The nanobody in these rounds covers a helical face and a neighbouring loop on its target, a dATP/dGTP diphosphohydrolase N-terminal domain-containing protein. This surface mixes greasy and aromatic side chains with charged ones. All structures and outcomes here come from a prediction model, so real binding may differ.

Target sequence: MSTKTKMKPLPKWFNGDVYPKGGTVENIFTGEPAELNANELSMYDLIMGLTMILERTGYRSEKLMKDHRRGLDWFRRANALAYMILLD

Starting nanobody: QVQLVESGGGSVQAGGSLRLSCAASGTTYSIFGYGWFRQAPGKEREGVAALRTVDGSTYYADSVKGRFTVSLDNAKNTVYLQMNSLKPEDTALYYCAASKLFLGVGIDGDIYAYWGQGTQVTVSA

Structure prediction before any mutation:
């Protein structure tokens, strides 16, 4: 089996910035690490940024709530293991 | 979608001070990082200072620590670089940069998607 796993493309609705390469991210509460490819890292970054904005604004933006939900759905499909570590 | 305009460059004697400004416009609510970079003739562009917007954390290249200070006026969406104790080695074209990346703020240029046109700083001996 090849170690060159195909990277799931970011969805057309994605409006964050992208990382040039992947990396390791830790769960902020447990410290448990997950390895992410560049697109997974970019989506994780968007999800975390959207969470911050939504918390500051009292969850009033329907667009941002939709993007947040779509981001979580995309990430779960892209990397279910990392989703369980970082976002469950 | 994000535009950056630098100002405040100029010529100064060694030991002098300058303050650079960078006005951001467009979709600025989602900018989580600002950075200052510089490029001298014949050299690679290098990171000078960066600021994380969520908590005001700052990052500096070793060559400028203690002499340069980055700051942000959130109300004006304007980032500043206060440069004190200037040396001829600080002569460069200075760029402002911005990133929507939440996690990856620092002085690494690869994380910045938005760049200004630059402002020249010249320090004479």
């Amino acid at each position: 089996m090849s170690t060159k796993t195909k990277m799931k493309p970011l969805p057309k609705w994605f409006n964050g910035d992208v990382y040039p390469k992947g990396g390791t991210v830790e769960n902020i509460f447990t410290g448990e690490p997950a390895e992410l490819n560049a697109n997974e890292l970019s989506m994780y970054d968007l999800i975390m940024g959207l969470t911050m904005i939504l918390e500051r604004t009292g969850y009033r933006s329907e667009k941002l709530m939709k993007d947040h939900r779509r981001g979580l759905d995309w990430f779960r499909r892209a990397n279910a293991l990392a989703y369980m570590i970082l976002l469950d | 979608q994000v535009q950056l305009v630098e100002s405040g460059g100029g010529s100064v004697q060694a030991g002098g001070s300058l303050r650079l400004s960078c006005a951001a416009s467009g979709t600025t609510y989602s900018i989580f990082g600002y950075g200052w970079f510089r490029q001298a003739p014949g050299k690679e562009r290098e990171g000078v200072a960066a600021l994380r917007t969520v908590d005001g954390s700052t990052y500096y290249a070793d060559s400028v620590k203690g002499r340069f200070t980055v700051s942000l006026d959130n109300a004006k969406n304007t980032v500043y670089l206060q440069m004190n104790s200037l040396k001829p080695e600080d002569t460069a074209l200075y760029y402002c940069a911005a990133s929507k990346l939440f996690l990856g703020v620092g002085i690494d240029g690869d994380i910045y998607a938005y760049w200004g046109q630059g402002t020249q700083v010249t320090v004479s001996a």

Residues are numbered sequentially along each chain, without an antibody numbering scheme. Every mutation is made in the nanobody and compared with the reference, the best design so far.

## Round 1

In CDR3, Leu101 rests against the target's Asp17, Tyr19 and Asp45, while Asp110 grazes target Pro20. What does Leu101→Asn + Asp110→Ile do?

Result: Predicted binding is far weaker, and the model finds no reliable pose. The smaller, polar asparagine may be unable to replace leucine's packing, though either mutation could be responsible. The starting design remains the reference.

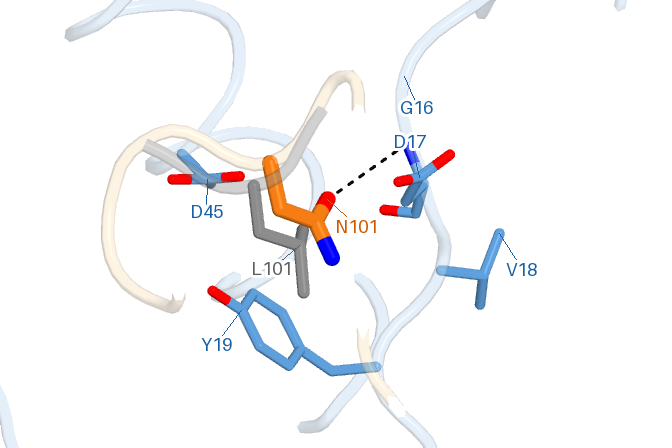
Leu101→Asn near target Asp17, Tyr19 and Asp45, with the old side chain gray, the new one orange and target residues blue. Here and below, any dashes link polar atoms that lie close in one sampled model; the text follows the consensus of the predictions, so the two can differ.

## Round 2

Phe32 in CDR1 lies on target Gly49 and Ile53. Leu103 packs against target Tyr44 and Asp45, and its backbone hydrogen-bonds to Asp45. How does Phe32→Tyr + Leu103→Tyr fare?

Result: Computed binding goes down sharply, leaving no trustworthy pose, and the pair is dropped. Both mutations add bulk and a hydroxyl, which closely packed sites may not accommodate.

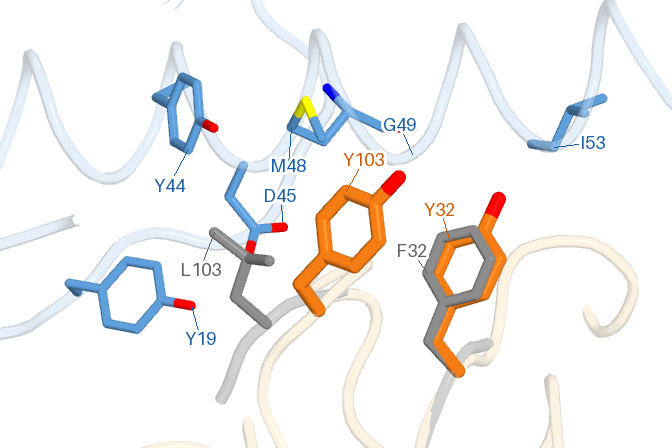
Phe32→Tyr + Leu103→Tyr laid onto the reference pose, with target Tyr44, Asp45, Gly49 and Ile53.

## Round 3

Between them, Leu101 and Leu103 cover target Asp17, Tyr19, Tyr44 and Asp45. What follows from Leu101→Val + Leu103→Val?

Result: Predicted affinity decreases greatly, the placement becomes uncertain, and the reference stays. Valine is still greasy, but it is shorter and branches next to the backbone, so it may fall short of the surface at either position.

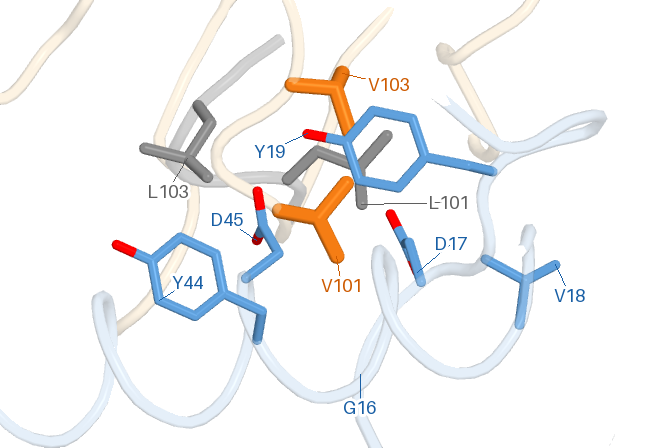
Leu101→Val + Leu103→Val laid onto the reference pose, with target Asp17, Tyr19, Tyr44 and Asp45.

## Round 4

Leu103 meets the target through both its side chain, on Tyr44 and Asp45, and its backbone, at Asp45. What about Leu103→Pro alone?

Result: This is expected to hurt badly and is discarded. No dependable pose emerges. Proline lacks a backbone NH and restricts the loop's shape, so it probably sacrifices the hydrogen bond along with leucine's packing.

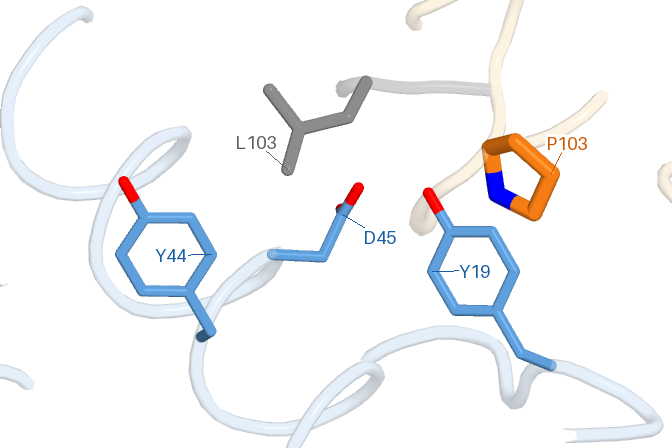
Leu103→Pro laid onto the reference pose, with target Tyr19, Tyr44 and Asp45.

## Round 5

Lys100 lies against target Asp17 and hydrogen-bonds to it through the backbone, while Asp110 only brushes target Pro20. What happens with Lys100→Tyr + Asp110→Pro?

Result: Predicted binding is much weaker, with no settled pose, so neither is kept. Removing a positive charge beside an aspartate could be costly, but so could a proline that reshapes CDR3.

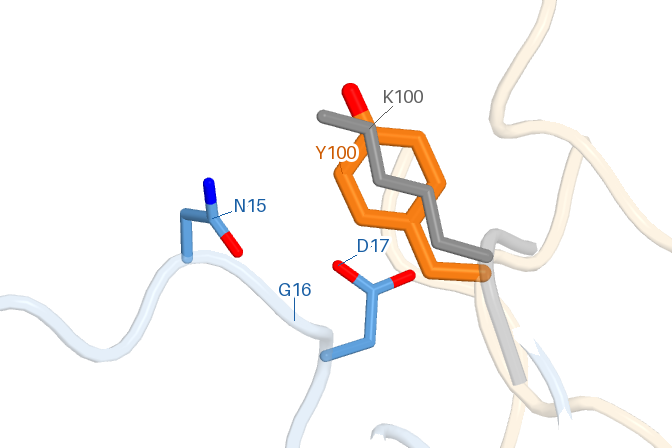
Lys100→Tyr laid onto the reference pose, with target Asn15, Gly16 and Asp17.

## Round 6

Phe102 sits on target Met48, Gly49 and Met52, with a backbone hydrogen bond to target Asp45. What is the effect of Phe102→Trp?

Result: Computed binding falls steeply, and the model cannot place the nanobody with confidence. Glycine leaves a shallow hollow on a helix, and this one may fit a phenyl ring but not tryptophan's larger system. Phe102 stays.

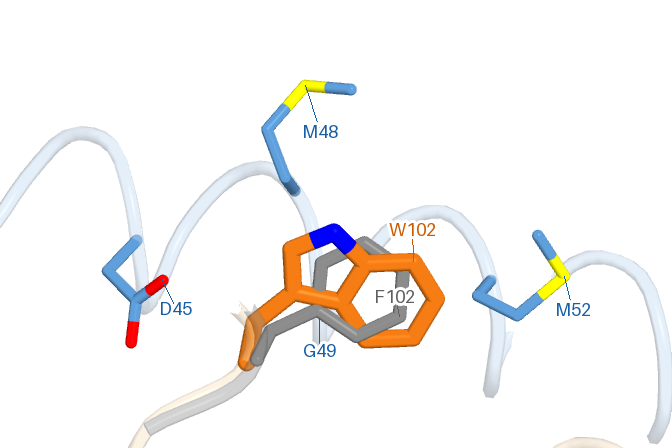
Phe102→Trp with target Asp45, Met48, Gly49 and Met52.

## Round 7

Phe102 covers the target's Met48, Gly49 and Met52, and Leu103 its Tyr44 and Asp45. How does Phe102→Tyr + Leu103→Ile compare?

Result: Predicted affinity decreases sharply, again without a reliable pose, and the reference is unchanged. An added hydroxyl or a shifted branch may be enough to spoil the fit, though the pair cannot show which.

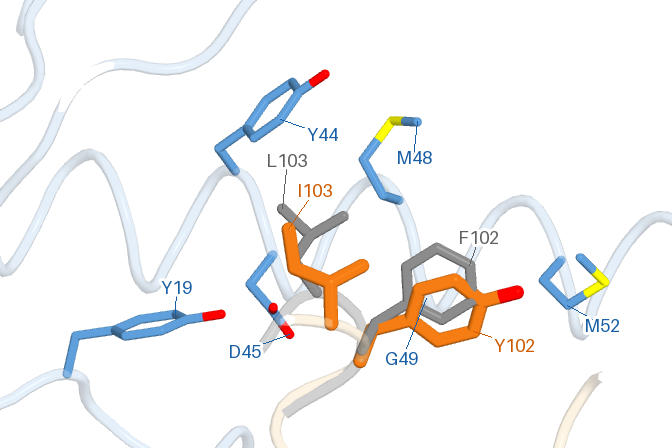
Phe102→Tyr + Leu103→Ile laid onto the reference pose, with target Tyr44, Asp45, Met48, Gly49 and Met52.

## Round 8

The ring of Phe32 rests on target Gly49 and Ile53. What does Phe32→Gln do?

Result: It is expected to hurt greatly and is not kept. The pose is uncertain, but a flexible, polar amide is probably a poor substitute for a flat ring on this nonpolar patch.

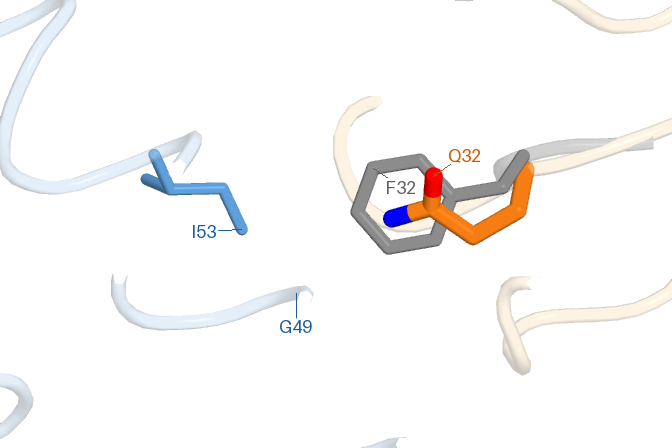
Phe32→Gln laid onto the reference pose, with target Gly49 and Ile53.

## Round 9

Ser30 in CDR1 has no consistent contact with the target, while Leu101 touches its Asp17, Tyr19 and Asp45. What comes of Ser30→Met + Leu101→Arg?

Result: Predicted affinity increases, and this becomes the reference. Met30 reaches target Leu50, while Arg101 packs on target Asp17 and Tyr19 and forms a salt bridge with Asp17. Added greasy contact and complementary charge could both contribute.

Elsewhere, binder Val54 meets target Met52, and binder Lys100 engages target Asn15 and Gly16. Hydrogen bonds to target Asp17 from the binder's Lys100 backbone and Tyr114 are lost.

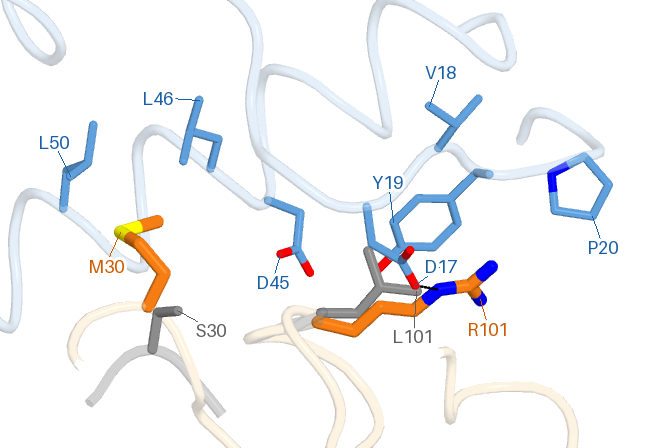
Ser30→Met + Leu101→Arg with target Asp17, Tyr19, Asp45 and Leu50.

## Round 10

Tyr29 in CDR1 hydrogen-bonds to target Lys63 and leans on target Leu64. How does Tyr29→Phe fare?

Result: Predicted binding is stronger, and Phe29 is carried forward. The hydrogen bond disappears, but the ring now touches target Ile53 as well as Leu64, suggesting that it settles better without its hydroxyl.

Binder Met30 meets target Asn15, and the Lys100 backbone regains its bond to target Asp17. Meanwhile binder Val54, Lys100 and Arg101 stop packing on target Met52, Gly16 and Asp17, respectively.

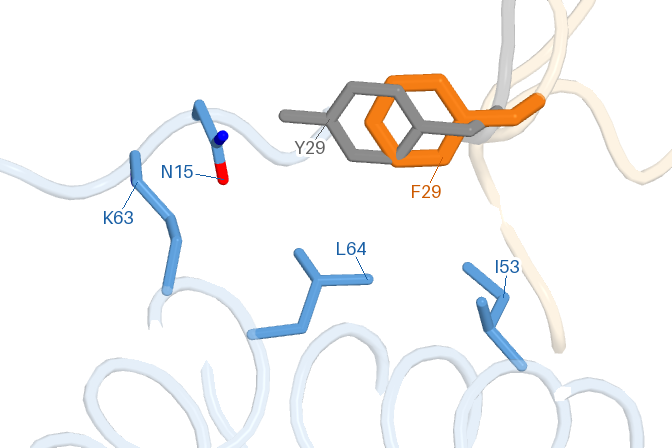
Tyr29→Phe with target Ile53, Lys63 and Leu64.

## Round 11

Val54 in CDR2 makes a backbone hydrogen bond to target Arg56, and Gly104 now has no lasting target contact. What follows from Val54→Ile + Gly104→Val?

Result: Computed binding goes up, and both enter the reference. Ile54 keeps the hydrogen bond and adds packing on target Met52, while Val104 just grazes target Tyr19. Isoleucine's extra reach is a plausible cause, although neither mutation is tested alone.

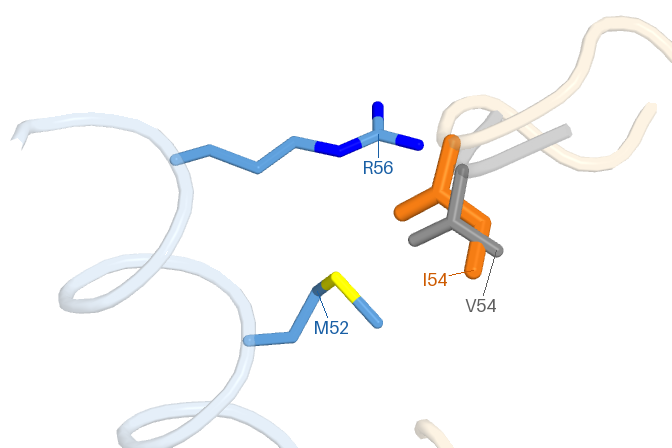
Val54→Ile with target Met52 and Arg56.

## Round 12

Phe32 covers target Gly49 and Ile53, while Ile54 touches target Met52 and bonds to Arg56. What happens with Phe32→Ser + Ile54→Leu?

Result: Predicted affinity decreases, so the reference holds. Ser32 makes no stable contact, and Leu54 packs on target Met52 and Arg56 without the hydrogen bond. Binder Phe102 trades target Met48 and Met52 for Ile53. Losing the ring at 32 may unsettle this neighbour, but Leu54 could share the blame.

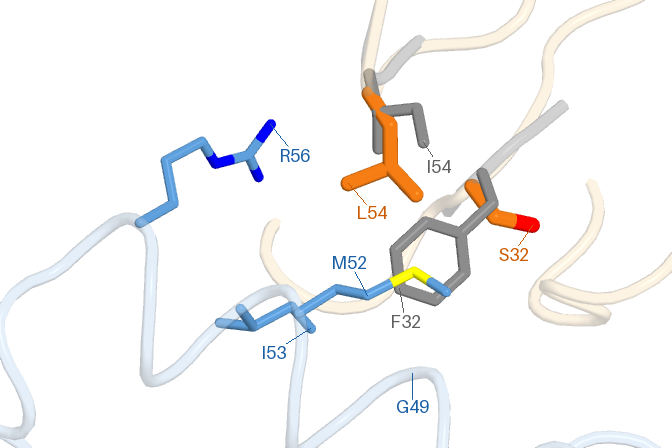
Phe32→Ser + Ile54→Leu with target Gly49, Met52, Ile53 and Arg56.

## Round 13

Phe102 spans target Met48, Gly49 and Met52, next to Leu103 on target Tyr44 and Asp45. What about Phe102→Leu + Leu103→Ile?

Result: Predicted binding is far weaker, and the pair is rejected. Both backbones still bond to target Asp45, and Ile103 keeps leucine's partners, but Leu102 packs only on target Met48. Uncovering Gly49 and Met52 probably matters, although Ile103 is not cleared.

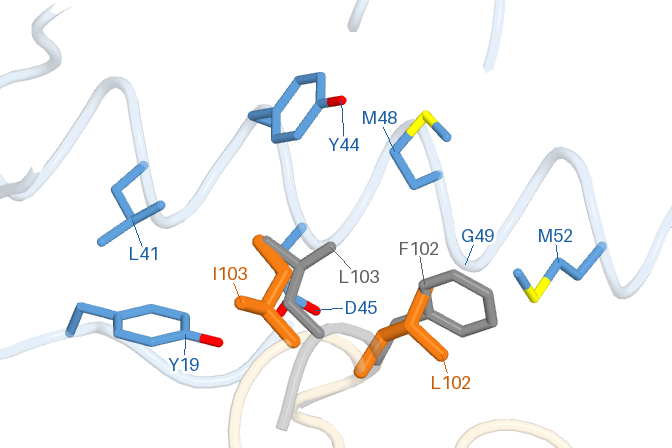
Phe102→Leu + Leu103→Ile with target Tyr44, Asp45, Met48, Gly49 and Met52.

## Round 14

Phe29 lies against target Ile53 and Leu64. What is the effect of Phe29→Trp?

Result: Computed binding is about the same, and Phe29 stays. Tryptophan touches those residues only lightly, suggesting that this site has room for a larger ring but gains nothing from it.

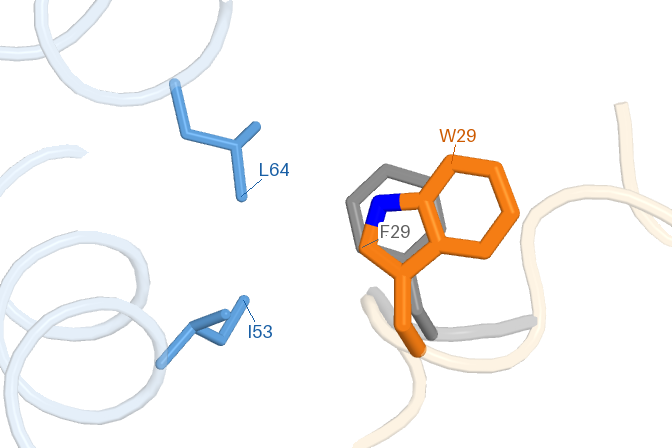
Phe29→Trp with target Ile53 and Leu64.

## Round 15

Phe29 contacts target Ile53 and Leu64, and Met30 rests on target Asn15. How does Phe29→Ile + Met30→Gln compare?

Result: Predicted affinity barely moves, so the reference is retained. Ile29 keeps only target Ile53, while Gln30 hydrogen-bonds to target Asn15. Either both positions are forgiving, or the new bond offsets the lost packing.

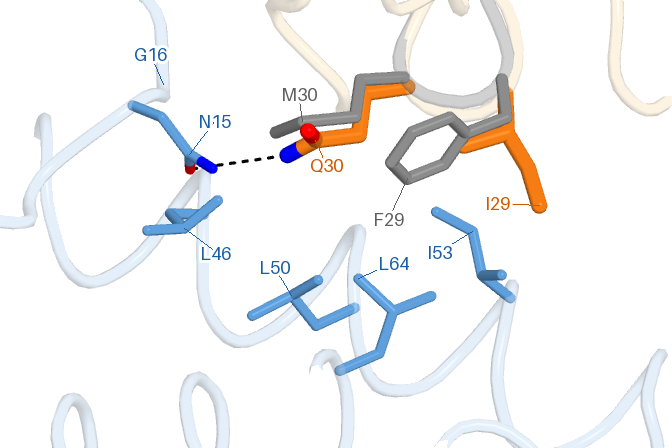
Phe29→Ile + Met30→Gln with target Asn15, Ile53 and Leu64.

## Round 16

In the current reference, Arg101 packs on target Tyr19. What does Arg101→Tyr do?

Result: It is expected to hurt severely, gives no credible pose and is discarded. Both leucine and arginine support a pose here, so lost charge is unlikely to be the whole explanation. A rigid ring may simply fit poorly beside target Tyr19.

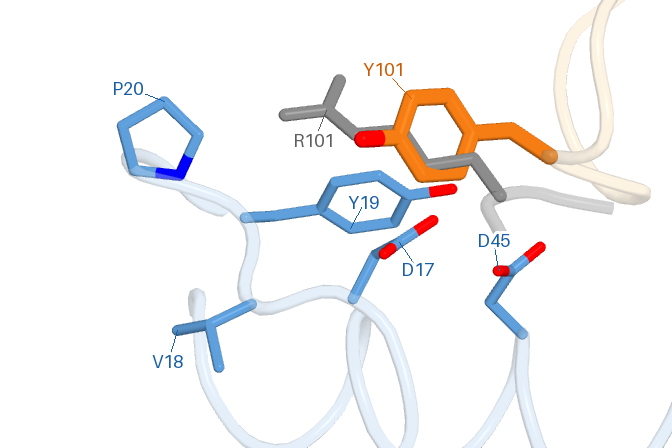
Arg101→Tyr with target Asp17, Tyr19 and Asp45.

## Round 17

Phe29 touches target Ile53 and Leu64, and Leu103 sits on target Tyr44 and Asp45. What comes of Phe29→Leu + Leu103→Asn?

Result: Computed binding goes down a long way, and neither is kept. Leu29 retains target Ile53, and binder Met30 moves from target Asn15 to Leu50 and Ile53. Asn103 keeps the backbone bond and adds a hydrogen bond to target Asp45, but loses leucine's packing. Since position 29 tolerates other residues, that loss is the likelier cause.

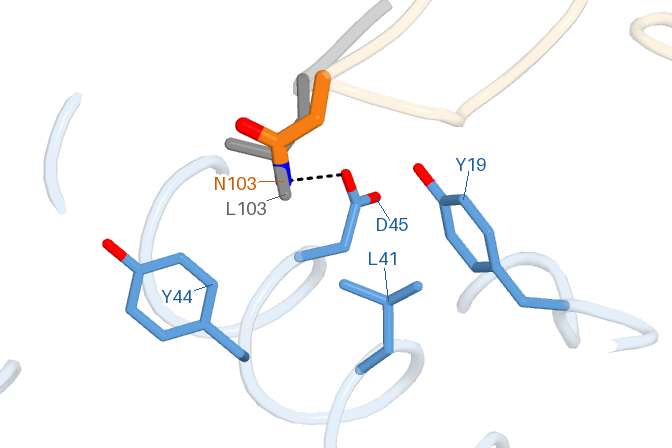
Leu103→Asn with target Tyr44 and Asp45.

## Round 18

Lys100 hydrogen-bonds to the backbone of target Asn15, lies along target Gly16 and Asp17, and bonds to Asp17 through its own backbone. How does Lys100→Asp fare?

Result: Predicted affinity decreases greatly, and Lys100 stays. Asp100 puts a negative charge close to target Asp17, and repulsion probably explains why the pose shifts. Binder Phe29, Met30 and Arg101 lose touch with target Leu64, Asn15 and Tyr19, respectively.

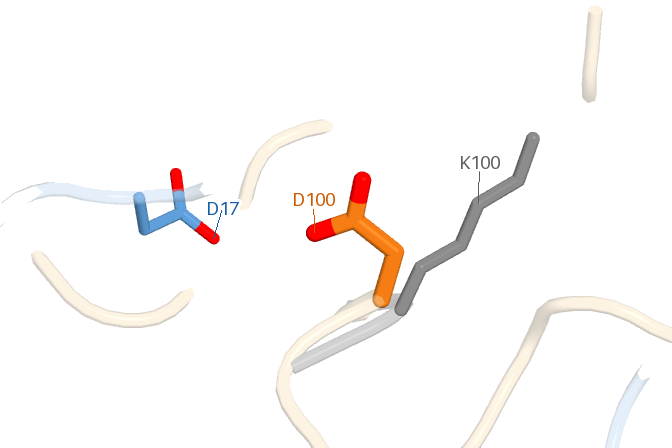
Lys100→Asp near target Asp17, with the old binder laid onto the new pose.

## Round 19

Phe29 packs on target Ile53 and Leu64, and Phe102 on target Met48, Gly49 and Met52. What happens with Phe29→Trp + Phe102→Asn?

Result: Predicted binding is much weaker, and the reference stands. Trp29 skims target Ile53, Arg56 and Leu64. Asn102 keeps its backbone bond to target Asp45 and touches Gly49 and Met52, but loses Met48. Phe29→Trp alone makes little difference, which points to Asn102, probably too small and polar for this patch.

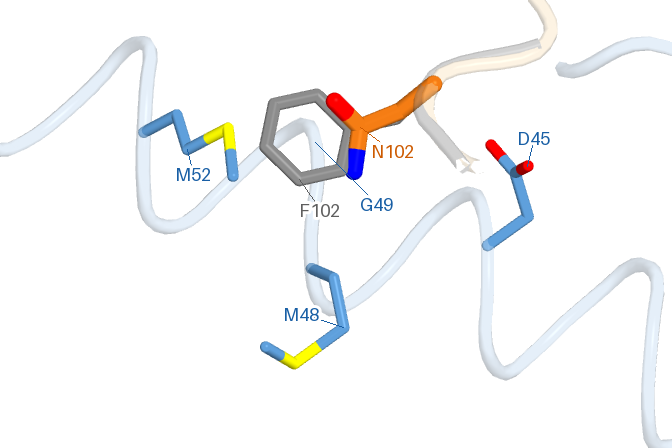
Phe102→Asn with target Asp45, Met48, Gly49 and Met52.

## What the target wants

The best design is the reference from round 11, carrying Tyr29→Phe + Ser30→Met + Val54→Ile + Leu101→Arg + Gly104→Val. Its interface is confidently modelled, and its predicted binding is far stronger than the starting design's.

Final nanobody: QVQLVESGGGSVQAGGSLRLSCAASGTTFMIFGYGWFRQAPGKEREGVAALRTIDGSTYYADSVKGRFTVSLDNAKNTVYLQMNSLKPEDTALYYCAASKRFLVVGIDGDIYAYWGQGTQVTVSA

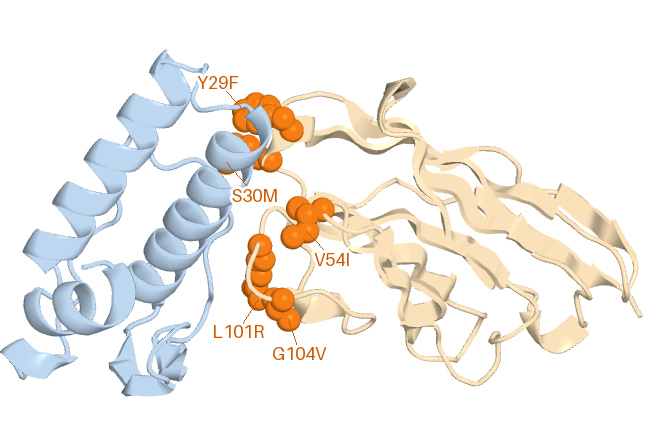
The final complex, with the target pale blue, the nanobody pale orange and side chains that differ from the start as orange spheres.

The predictions favor a closely fitted hydrophobic core on the target's helical face: binder Phe102 over Met48, Gly49 and Met52, Leu103 against Tyr44 and Asp45, and Phe32 over Gly49 and Ile53. The backbones of 102 and 103 also hydrogen-bond to target Asp45. Every variant altering these three positions lowers predicted binding, though many carry a second mutation.

At the target's loop, the predictions favor long, positive side chains, with binder Lys100 along Asn15, Gly16 and Asp17, and Arg101 on Tyr19. Binder Tyr114 adds a hydrogen bond to target Asp17. Around the core, greasy residues appear to suit binder positions 29, against target Ile53 and Leu64, and 54, against target Met52, with some freedom at 29 and 30.

The predictions argue against a negative charge at 100, tyrosine at 101, a larger ring at 102, proline at 103, and polar replacements in the core, even ones that add a hydrogen bond.